# Nanobody mutations against a SipL SPOCS domain-containing protein

The target is a SipL SPOCS domain-containing protein from Eubacteriales.

Target sequence: MGKKELQVPVVVGVGSEQFFIEKEIKVSPPSPPIFEIKEIKKWIEVYDVKVIPGKVIFNAYLWKNIVYKTVEHVHDDSVNGPVFHLTTKIPFGGFVTICPVEGEKVCPGDTPELIEAVVEGEIDDLQSKTIVCGVPAYEKLLEKVVVRLTFKVVRVQHVTVDEFKDKDKDKDKEKDKDKCKDYDKDYDKEKFCAKEAFPYKGRYY

Starting nanobody, numbered sequentially along the chain: QVQLQESGGGLVQPGGSLRLSCAASGSTLRILLNGWYRQPPGKQREWVATILFNGKINYADSVKGRFAISRDNAKNTVYLQMNDLKPEDTAVYYCNALTRIDDSWGQGTQVTVSS

This is the structural model for those sequences.
Amino acid sequence: MGKKELQVPVVVGVGSEQFFIEKEIKVSPPSPPIFEIKEIKKWIEVYDVKVIPGKVIFNAYLWKNIVYKTVEHVHDDSVNGPVFHLTTKIPFGGFVTICPVEGEKVCPGDTPELIEAVVEGEIDDLQSKTIVCGVPAYEKLLEKVVVRLTFKVVRVQHVTVDEFKDKDKDKDKEKDKDKCKDYDKDYDKEKFCAKEAFPYKGRYY
Amino acid sequence: QVQLQESGGGLVQPGGSLRLSCAASGSTLRILLNGWYRQPPGKQREWVATILFNGKINYADSVKGRFAISRDNAKNTVYLQMNDLKPEDTAVYYCNALTRIDDSWGQGTQVTVSS
Repeated sequence: MGKKELQVPVVVGVGSEQFFIEKEIKVSPPSPPIFEIKEIKKWIEVYDVKVIPGKVIFNAYLWKNIVYKTVEHVHDDSVNGPVFHLTTKIPFGGFVTICPVEGEKVCPGDTPELIEAVVEGEIDDLQSKTIVCGVPAYEKLLEKVVVRLTFKVVRVQHVTVDEFKDKDKDKDKEKDKDKCKDYDKDYDKEKFCAKEAFPYKGRYY
Repeated sequence: QVQLQESGGGLVQPGGSLRLSCAASGSTLRILLNGWYRQPPGKQREWVATILFNGKINYADSVKGRFAISRDNAKNTVYLQMNDLKPEDTAVYYCNALTRIDDSWGQGTQVTVSS
């Protein structure tokens, strides 16, 4: 009787997926074309995140800030011109399959939380060459990017402090298996999650 | 609550190899996700590799084919095998673990790739 019950967010599943983004970014016009890229910054903004049976769906932007040099004057051995910037966003979206923790279900009422959104790699290819005062410059940038999003899905549960100790100790005996694939095969069945998911947007599993 | 101890860092020549270890202790909770991150000198921390409890593995593009993440559940230890090391791999390497209730980080281990 002295045990406390806590209302805490408990992880019910984790998932991670890659997304490929390809976009042509038009720089010129209206700005002058790119002589030389000085700096590129990237970040990911994730929004409209929802849990559906066994998955997290999302919308996102890949933000890109490009600081670049332009050509205005060419004098003997010198090139000068103003520095410009371009900040743009590239929309993308998709889903991440969530591997449930053993004995758990990933249900539409659960809360998705972004663990990480990273650019894994990119190719920035300057394109549409032109000549400005005898110097090459570029009107476009072809962006090819691989991003990775990792989500956890949590549910607020009433737990006692002692509830976590002995359960996870027994699970250390289980070998690594692809249990996520087995749960994913069964995930569309109605008996896996509460039907409350229907009232919010329709589909349940 | 989970305590993470990295080891295996050091100085190595380009083209060499190192194996990092990250031992977890202080909790009976199952680790749902292990990650390796690195912070190069003067730069922000960047993601390297992730392994989920179901065995799914992902790598950053810059290390794919050269690095291998693995986990020994009996020892509660995650590894990062780093092959064909390059000067740009120089960084402090951090391991990460997610349990059902918390997200824990190690103290980091220095990897230096220099000729």

All structures here are computer models of the target with its binder, so every binding outcome is a prediction rather than a measurement.

## 1. Position 30

With R to K at position 30, the binder is predicted to be on par with the template, which for now is the starting nanobody. This CDR1 arginine only grazes target E102. Lysine makes no lasting contact and the binder settles a little differently, so the arginine's own contact seems dispensable. R30 stays.

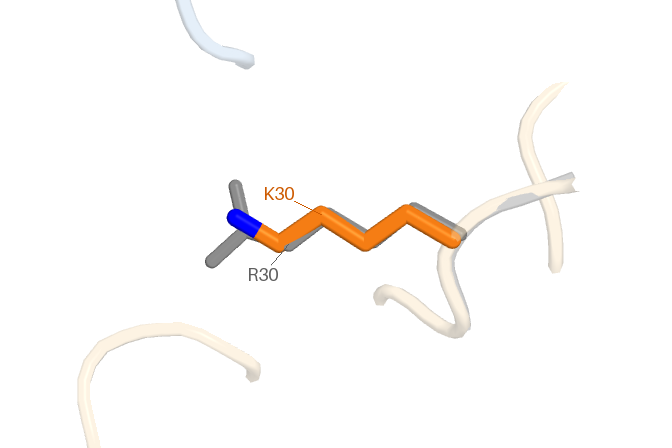
R to K at position 30, with the old binder overlaid on the new pose, the old side chain gray and the new one orange; target residues, blue in these close-ups, are too distant to appear. In every panel, a dashed line is a polar contact in that particular model; a bond that most other predictions lack is treated as absent in the text.

## 2. Position 33

The variant with L to V at position 33 is expected to associate less readily than the template. In CDR1, L33 lightly touches target V14, I115 and T150. Valine gives no reliable model of the complex, but a shorter, beta-branched side chain may simply fail to reach that patch. The mutation is dropped.

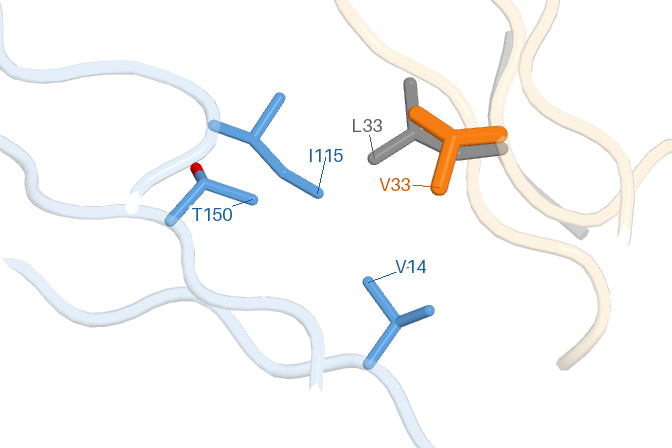
L to V at position 33, with target V14, I115 and T150.

## 3. Position 30

Under R to N at position 30, predicted affinity falls. The light touch on target E102 is all that binder R30 offers, and the asparagine variant cannot be placed with confidence. Since lysine is tolerated, length or positive charge may matter near this acidic loop, though contacts alone don't establish that. The template is unchanged.

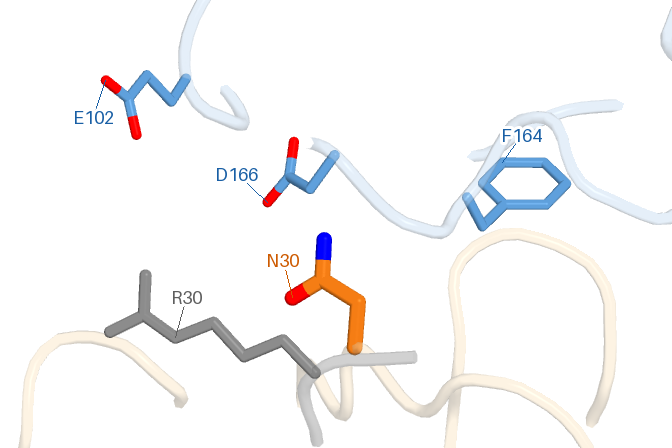
R to N at position 30, with target E102, F164 and D166.

## 4. Position 58

N to H at position 58 gives a binder predicted to be far tighter than the template. In CDR2, N58 rests against target R148. Histidine keeps that contact and adds a hydrogen bond to it. A flat ring that can accept a hydrogen bond is a plausible match for arginine's guanidinium group.

The gain comes even though binder L52 loses its packing against target V14, and binder K56 its hydrogen bond to the target S16 backbone. This variant becomes the template.

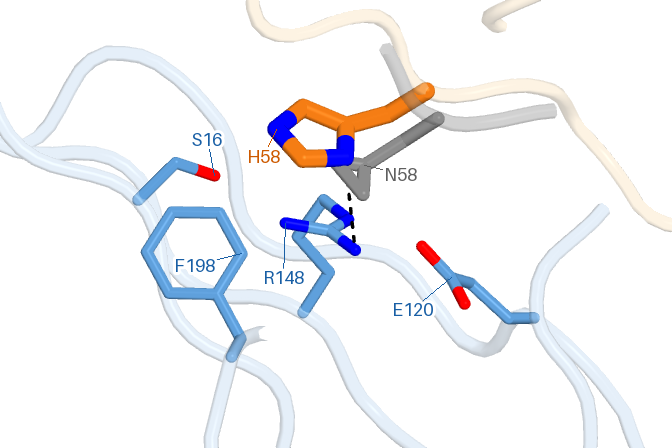
N to H at position 58, with target S16, E120, R148 and F198.

## 5. Position 54

With N to W at position 54, the modelled binder associates more readily than the template. This CDR2 asparagine lies against target C99 and C193. Tryptophan keeps C99 and spreads over target V14 and G15, while the binder repositions and its T50 meets target E116.

Glycine leaves a strand's surface exposed, so the broad indole probably helps by covering G15 and the nonpolar side chains nearby. W54 is carried forward.

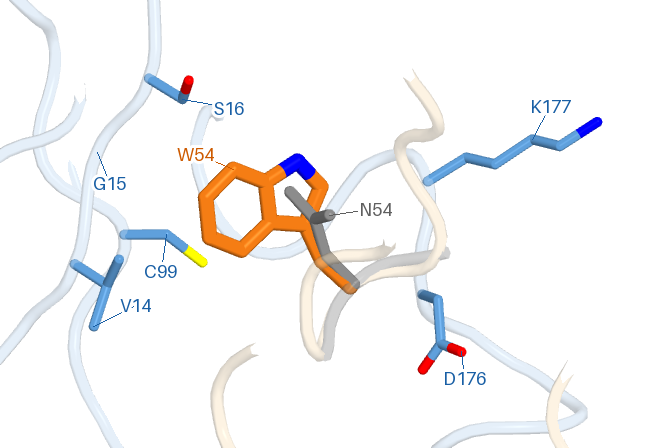
N to W at position 54, with the old binder overlaid on the new pose and target V14, G15, S16 and C99.

## 6. Positions 50, 52 and 55

Under T to H at position 50, L to F at position 52 and G to H at position 55, all in CDR2, predicted affinity holds level. Binder T50 hydrogen bonds to target E116 and R148, whereas histidine only skims the surface. F52 firms up leucine's light contacts with target V14, S16 and T150. Neither residue at 55 engages the target.

Elsewhere, binder W47 gains contact with target E116, but binder L32 leaves target V14, binder F53 leaves target C99, and binder D61 loses its backbone hydrogen bond with target E120. Gains and losses may cancel, and none of these mutations is kept.

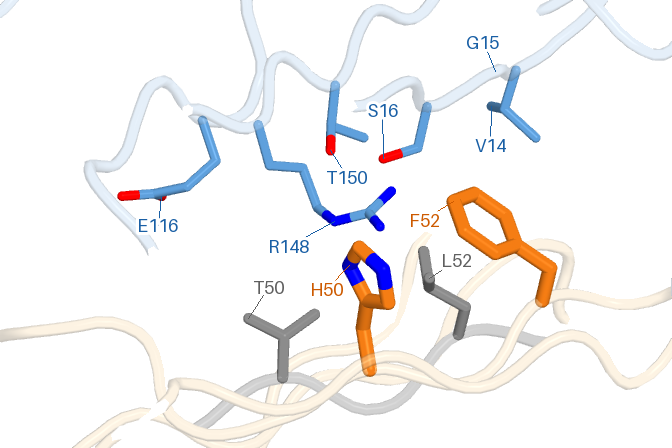
L to F at position 52 and T to H at position 50, with target V14, S16, E116, R148 and T150.

## 7. Position 55

G to T at position 55 makes the binder likely looser than the template. Neither residue holds a target contact, and binder W47 even gains a hydrogen bond to target E116, so contacts don't explain the result. Beta-branching might strain the CDR2 turn, given that histidine passed here in a combination. G55 stays.

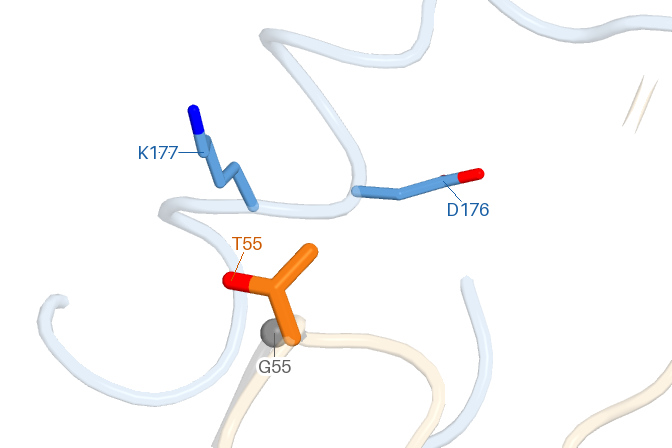
G to T at position 55, with target D176 and K177.

## 8. Positions 33, 102 and 103

The variant combining L to M at position 33, D to S at position 102 and D to S at position 103 is predicted to associate more readily than the template. Where L33 only brushes target I115, E116 and T150, methionine sits snugly against them. Its flexible reach plausibly suits a patch where valine fared poorly.

The CDR3 positions 102 and 103 have no lasting target contact before or after, though removing their negative charge could matter. The binder also shifts, and its T50 stops packing against target E116. Credit can't be divided among the mutations, and all three enter the template.

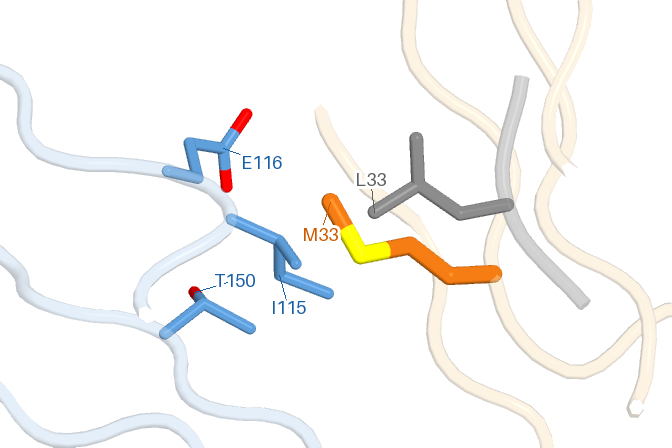
L to M at position 33, with target I115, E116 and T150.

## 9. Position 33

Under M to Y at position 33, computed affinity stays about the same. In a shifted pose, tyrosine keeps target I115 and E116, gives up T150 and adds a hydrogen bond to E116. The site appears to accept different large side chains that reach it. M33 remains.

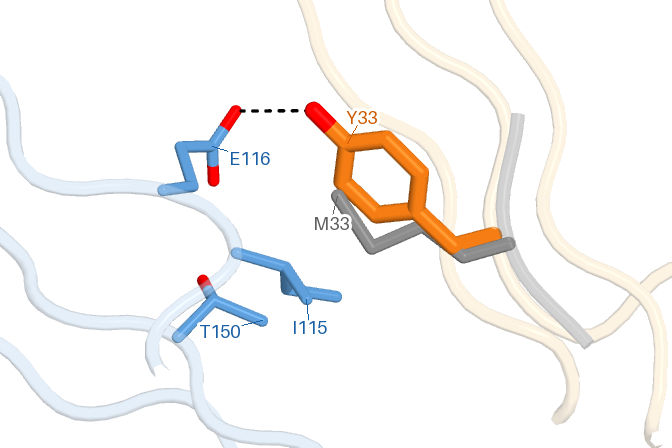
M to Y at position 33, with target I115, E116 and T150.

## 10. Position 28

T to K at position 28 leaves the binder likely on par with the template. In CDR1, T28 sits at the fringe of target F164, K165 and D166. Lysine grazes only D166, without forming a salt bridge, and is not adopted.

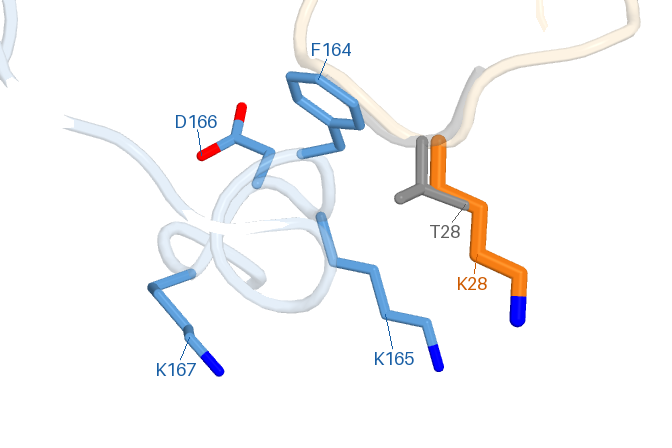
T to K at position 28, with target F164, K165, D166 and K167.

## 11. Position 99

With T to M at position 99, the binder is expected to associate as readily as the template. Both side chains at this CDR3 position just skim target V11. Binder R30 gains a salt bridge with target E102, while binder M33 loses target E116 and T150, perhaps an even trade. T99 stays.

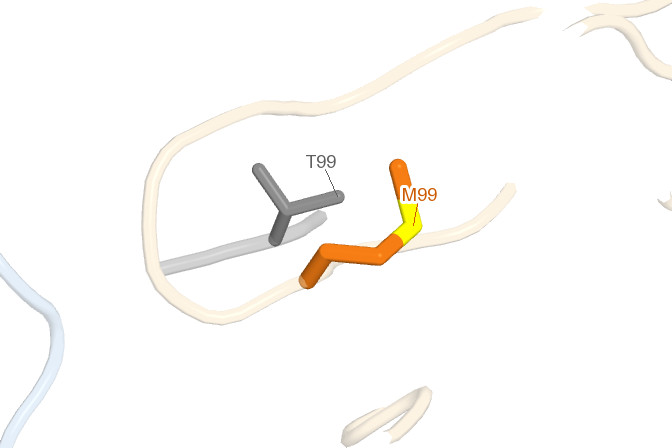
T to M at position 99, with no target residue near enough to be drawn.

## 12. Position 59

Under Y to F at position 59, predicted affinity is essentially unchanged. The binder moves somewhat, but either CDR2 ring has only slight contact with target E120. The hydroxyl seems to contribute little, and the template keeps Y59.

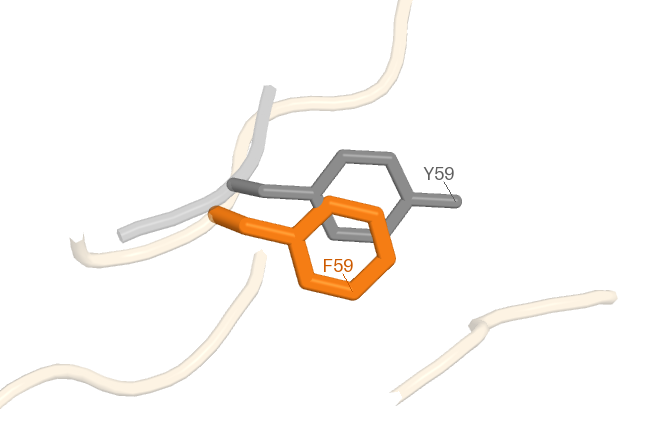
Y to F at position 59, with no target residue close enough to show.

## 13. Positions 27, 58 and 100

S to A at position 27, H to W at position 58 and R to L at position 100 together give a binder predicted to be looser than the template. Position 27, in CDR1, stays off the target. W58 keeps target R148 and adds S16 and Q18.

In CDR3, R100 lies against target V10, V101 and E104, forms a salt bridge with E104 and hydrogen bonds to the V11 backbone. Leucine retains only V101 and the backbone-to-backbone bond with V11. Binder M33 also loses target T150, and binder W54 loses target G15. Removing the arginine is the likeliest cause, though it isn't tested alone. The set is discarded.

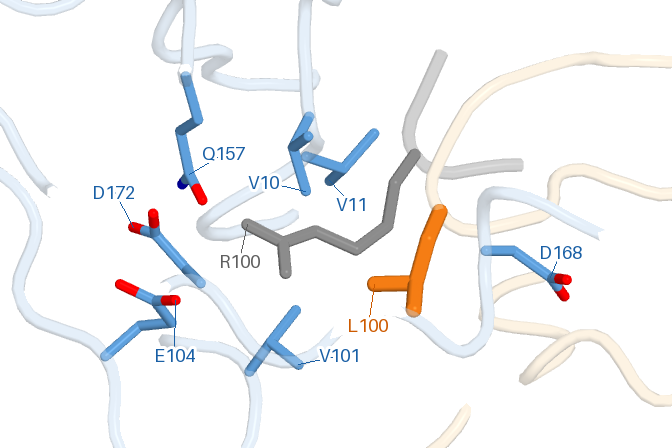
R to L at position 100, with target V10, V11, V101 and E104.

## 14. Position 28

The variant with T to R at position 28 is modelled as associating about as readily as the template. Arginine swaps threonine's faint contacts with target F164 to D166 for equally faint ones with K165, K167 and D168. This stretch mixes both charges, which may leave an added positive charge little to gain. T28 stays.

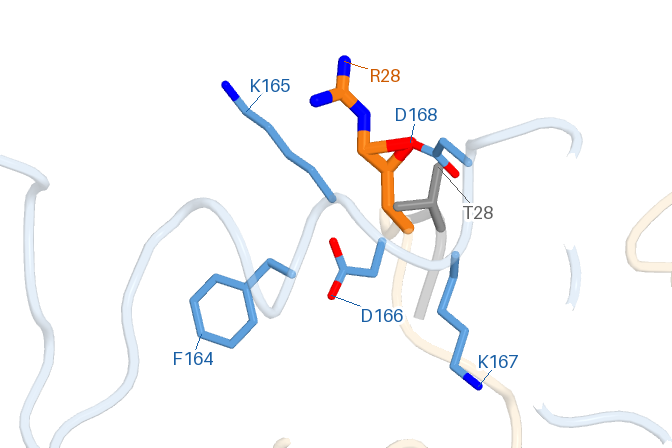
T to R at position 28, with target F164 through D168.

## 15. Positions 29, 54 and 103

Under L to E at position 29, W to N at position 54 and S to D at position 103, predicted affinity drops sharply. In CDR1, L29 nestles against target F164, a contact glutamate loses. Asparagine gives up tryptophan's coverage of target V14 and G15, only brushing C99 and C193 to E196. Position 103 remains out of contact, and the binder shifts.

Variant 5 suggests that losing W54 explains part of the drop, while the other mutations' shares are unknown. None is kept.

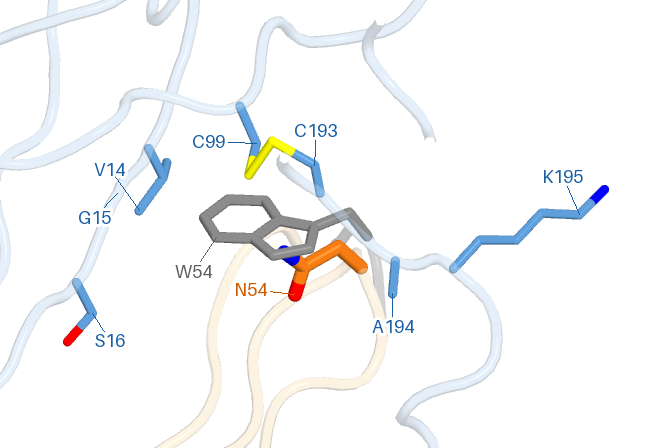
W to N at position 54, with target V14, G15, C99, C193, A194 and K195.

## 16. Position 28

T to Y at position 28 yields a binder likely on par with the template. Of threonine's light contacts, tyrosine keeps only target F164, without packing firmly against it. With lysine and arginine also neutral, this position looks peripheral. The template is unchanged.

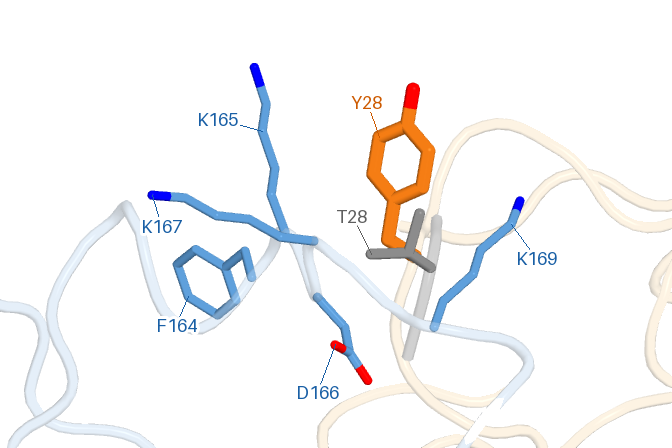
T to Y at position 28, with target F164, K165, D166 and K167.

## 17. Positions 29, 56 and 58

With L to E at position 29, K to R at position 56 and H to Y at position 58, the binder is predicted to associate as readily as the template. E29 again loses target F164. In CDR2, K56 has no lasting contact, but arginine hydrogen bonds to the backbone of target A194 and E196 and lies against E196 and A197.

Y58 keeps target R148, adds S16 and Q18, and hydrogen bonds to the S16 backbone. Binder W54 also gains a hydrogen bond to the target A194 backbone. These additions may offset the lost leucine, so E29 isn't necessarily harmless. The set is not adopted.

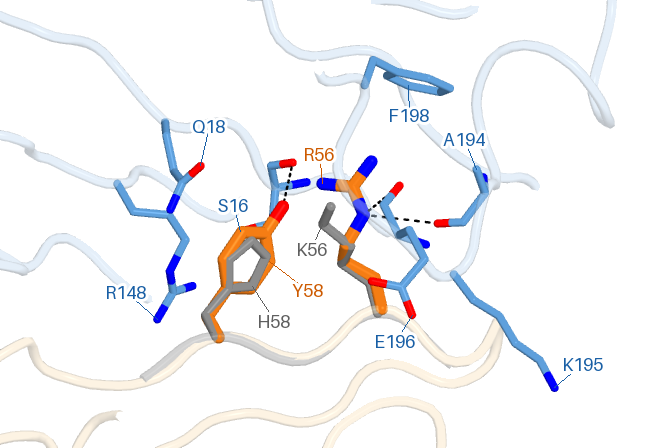
H to Y at position 58 and K to R at position 56, with target S16, Q18, R148, A194 and E196.

## 18. Position 98

Under L to W at position 98, computed affinity shows no clear change. In CDR3, L98 lightly touches target V14, I115 and K152. Tryptophan presses against I115 and K152, but binder M33 loses target T150, so the two side chains may compete for room. L98 stays.

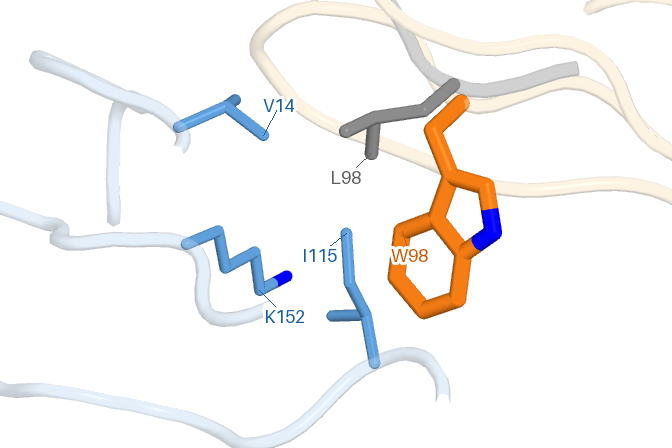
L to W at position 98, with target V14, I115 and K152.

## What this target wants from a binder

The best design is variant 8, which differs from the start by M33, W54, H58, S102 and S103. It is predicted to bind far better than the starting nanobody, and its interface is modelled with confidence.

Final sequence: QVQLQESGGGLVQPGGSLRLSCAASGSTLRILMNGWYRQPPGKQREWVATILFWGKIHYADSVKGRFAISRDNAKNTVYLQMNDLKPEDTAVYYCNALTRISSSWGQGTQVTVSS

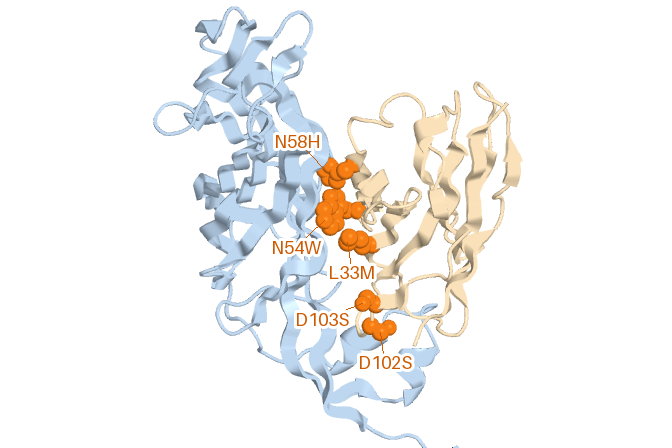
The whole final complex, with the target pale blue, the binder pale orange and the side chains that differ from the start as orange spheres.

The predictions favor nonpolar coverage of target V11, V14, G15, C99 and V101, supplied by binder L32, F53 and especially a broad ring at 54. They favor histidine at binder 58 against target R148, with larger rings there showing no gain in the combinations tried. Binder 33 suits a side chain that reaches target I115 and E116, such as methionine or tyrosine.

The modelled interface also rests on polar anchors. Binder Y37, W47 and T50 hydrogen bond to target E116, and T50 also to R148. Binder D61 pairs its backbone with target E120, while binder R100 ties together target V11 and E104. At the edge, binder L29 and I101 cover target F164.

The predictions argue against valine at binder 33, asparagine at 30 or 54, threonine at 55 and, less certainly, giving up R100. The substitutions at binder 28, 59, 98 and 99 bring no predicted benefit, and extra contacts in one place often come with losses in another.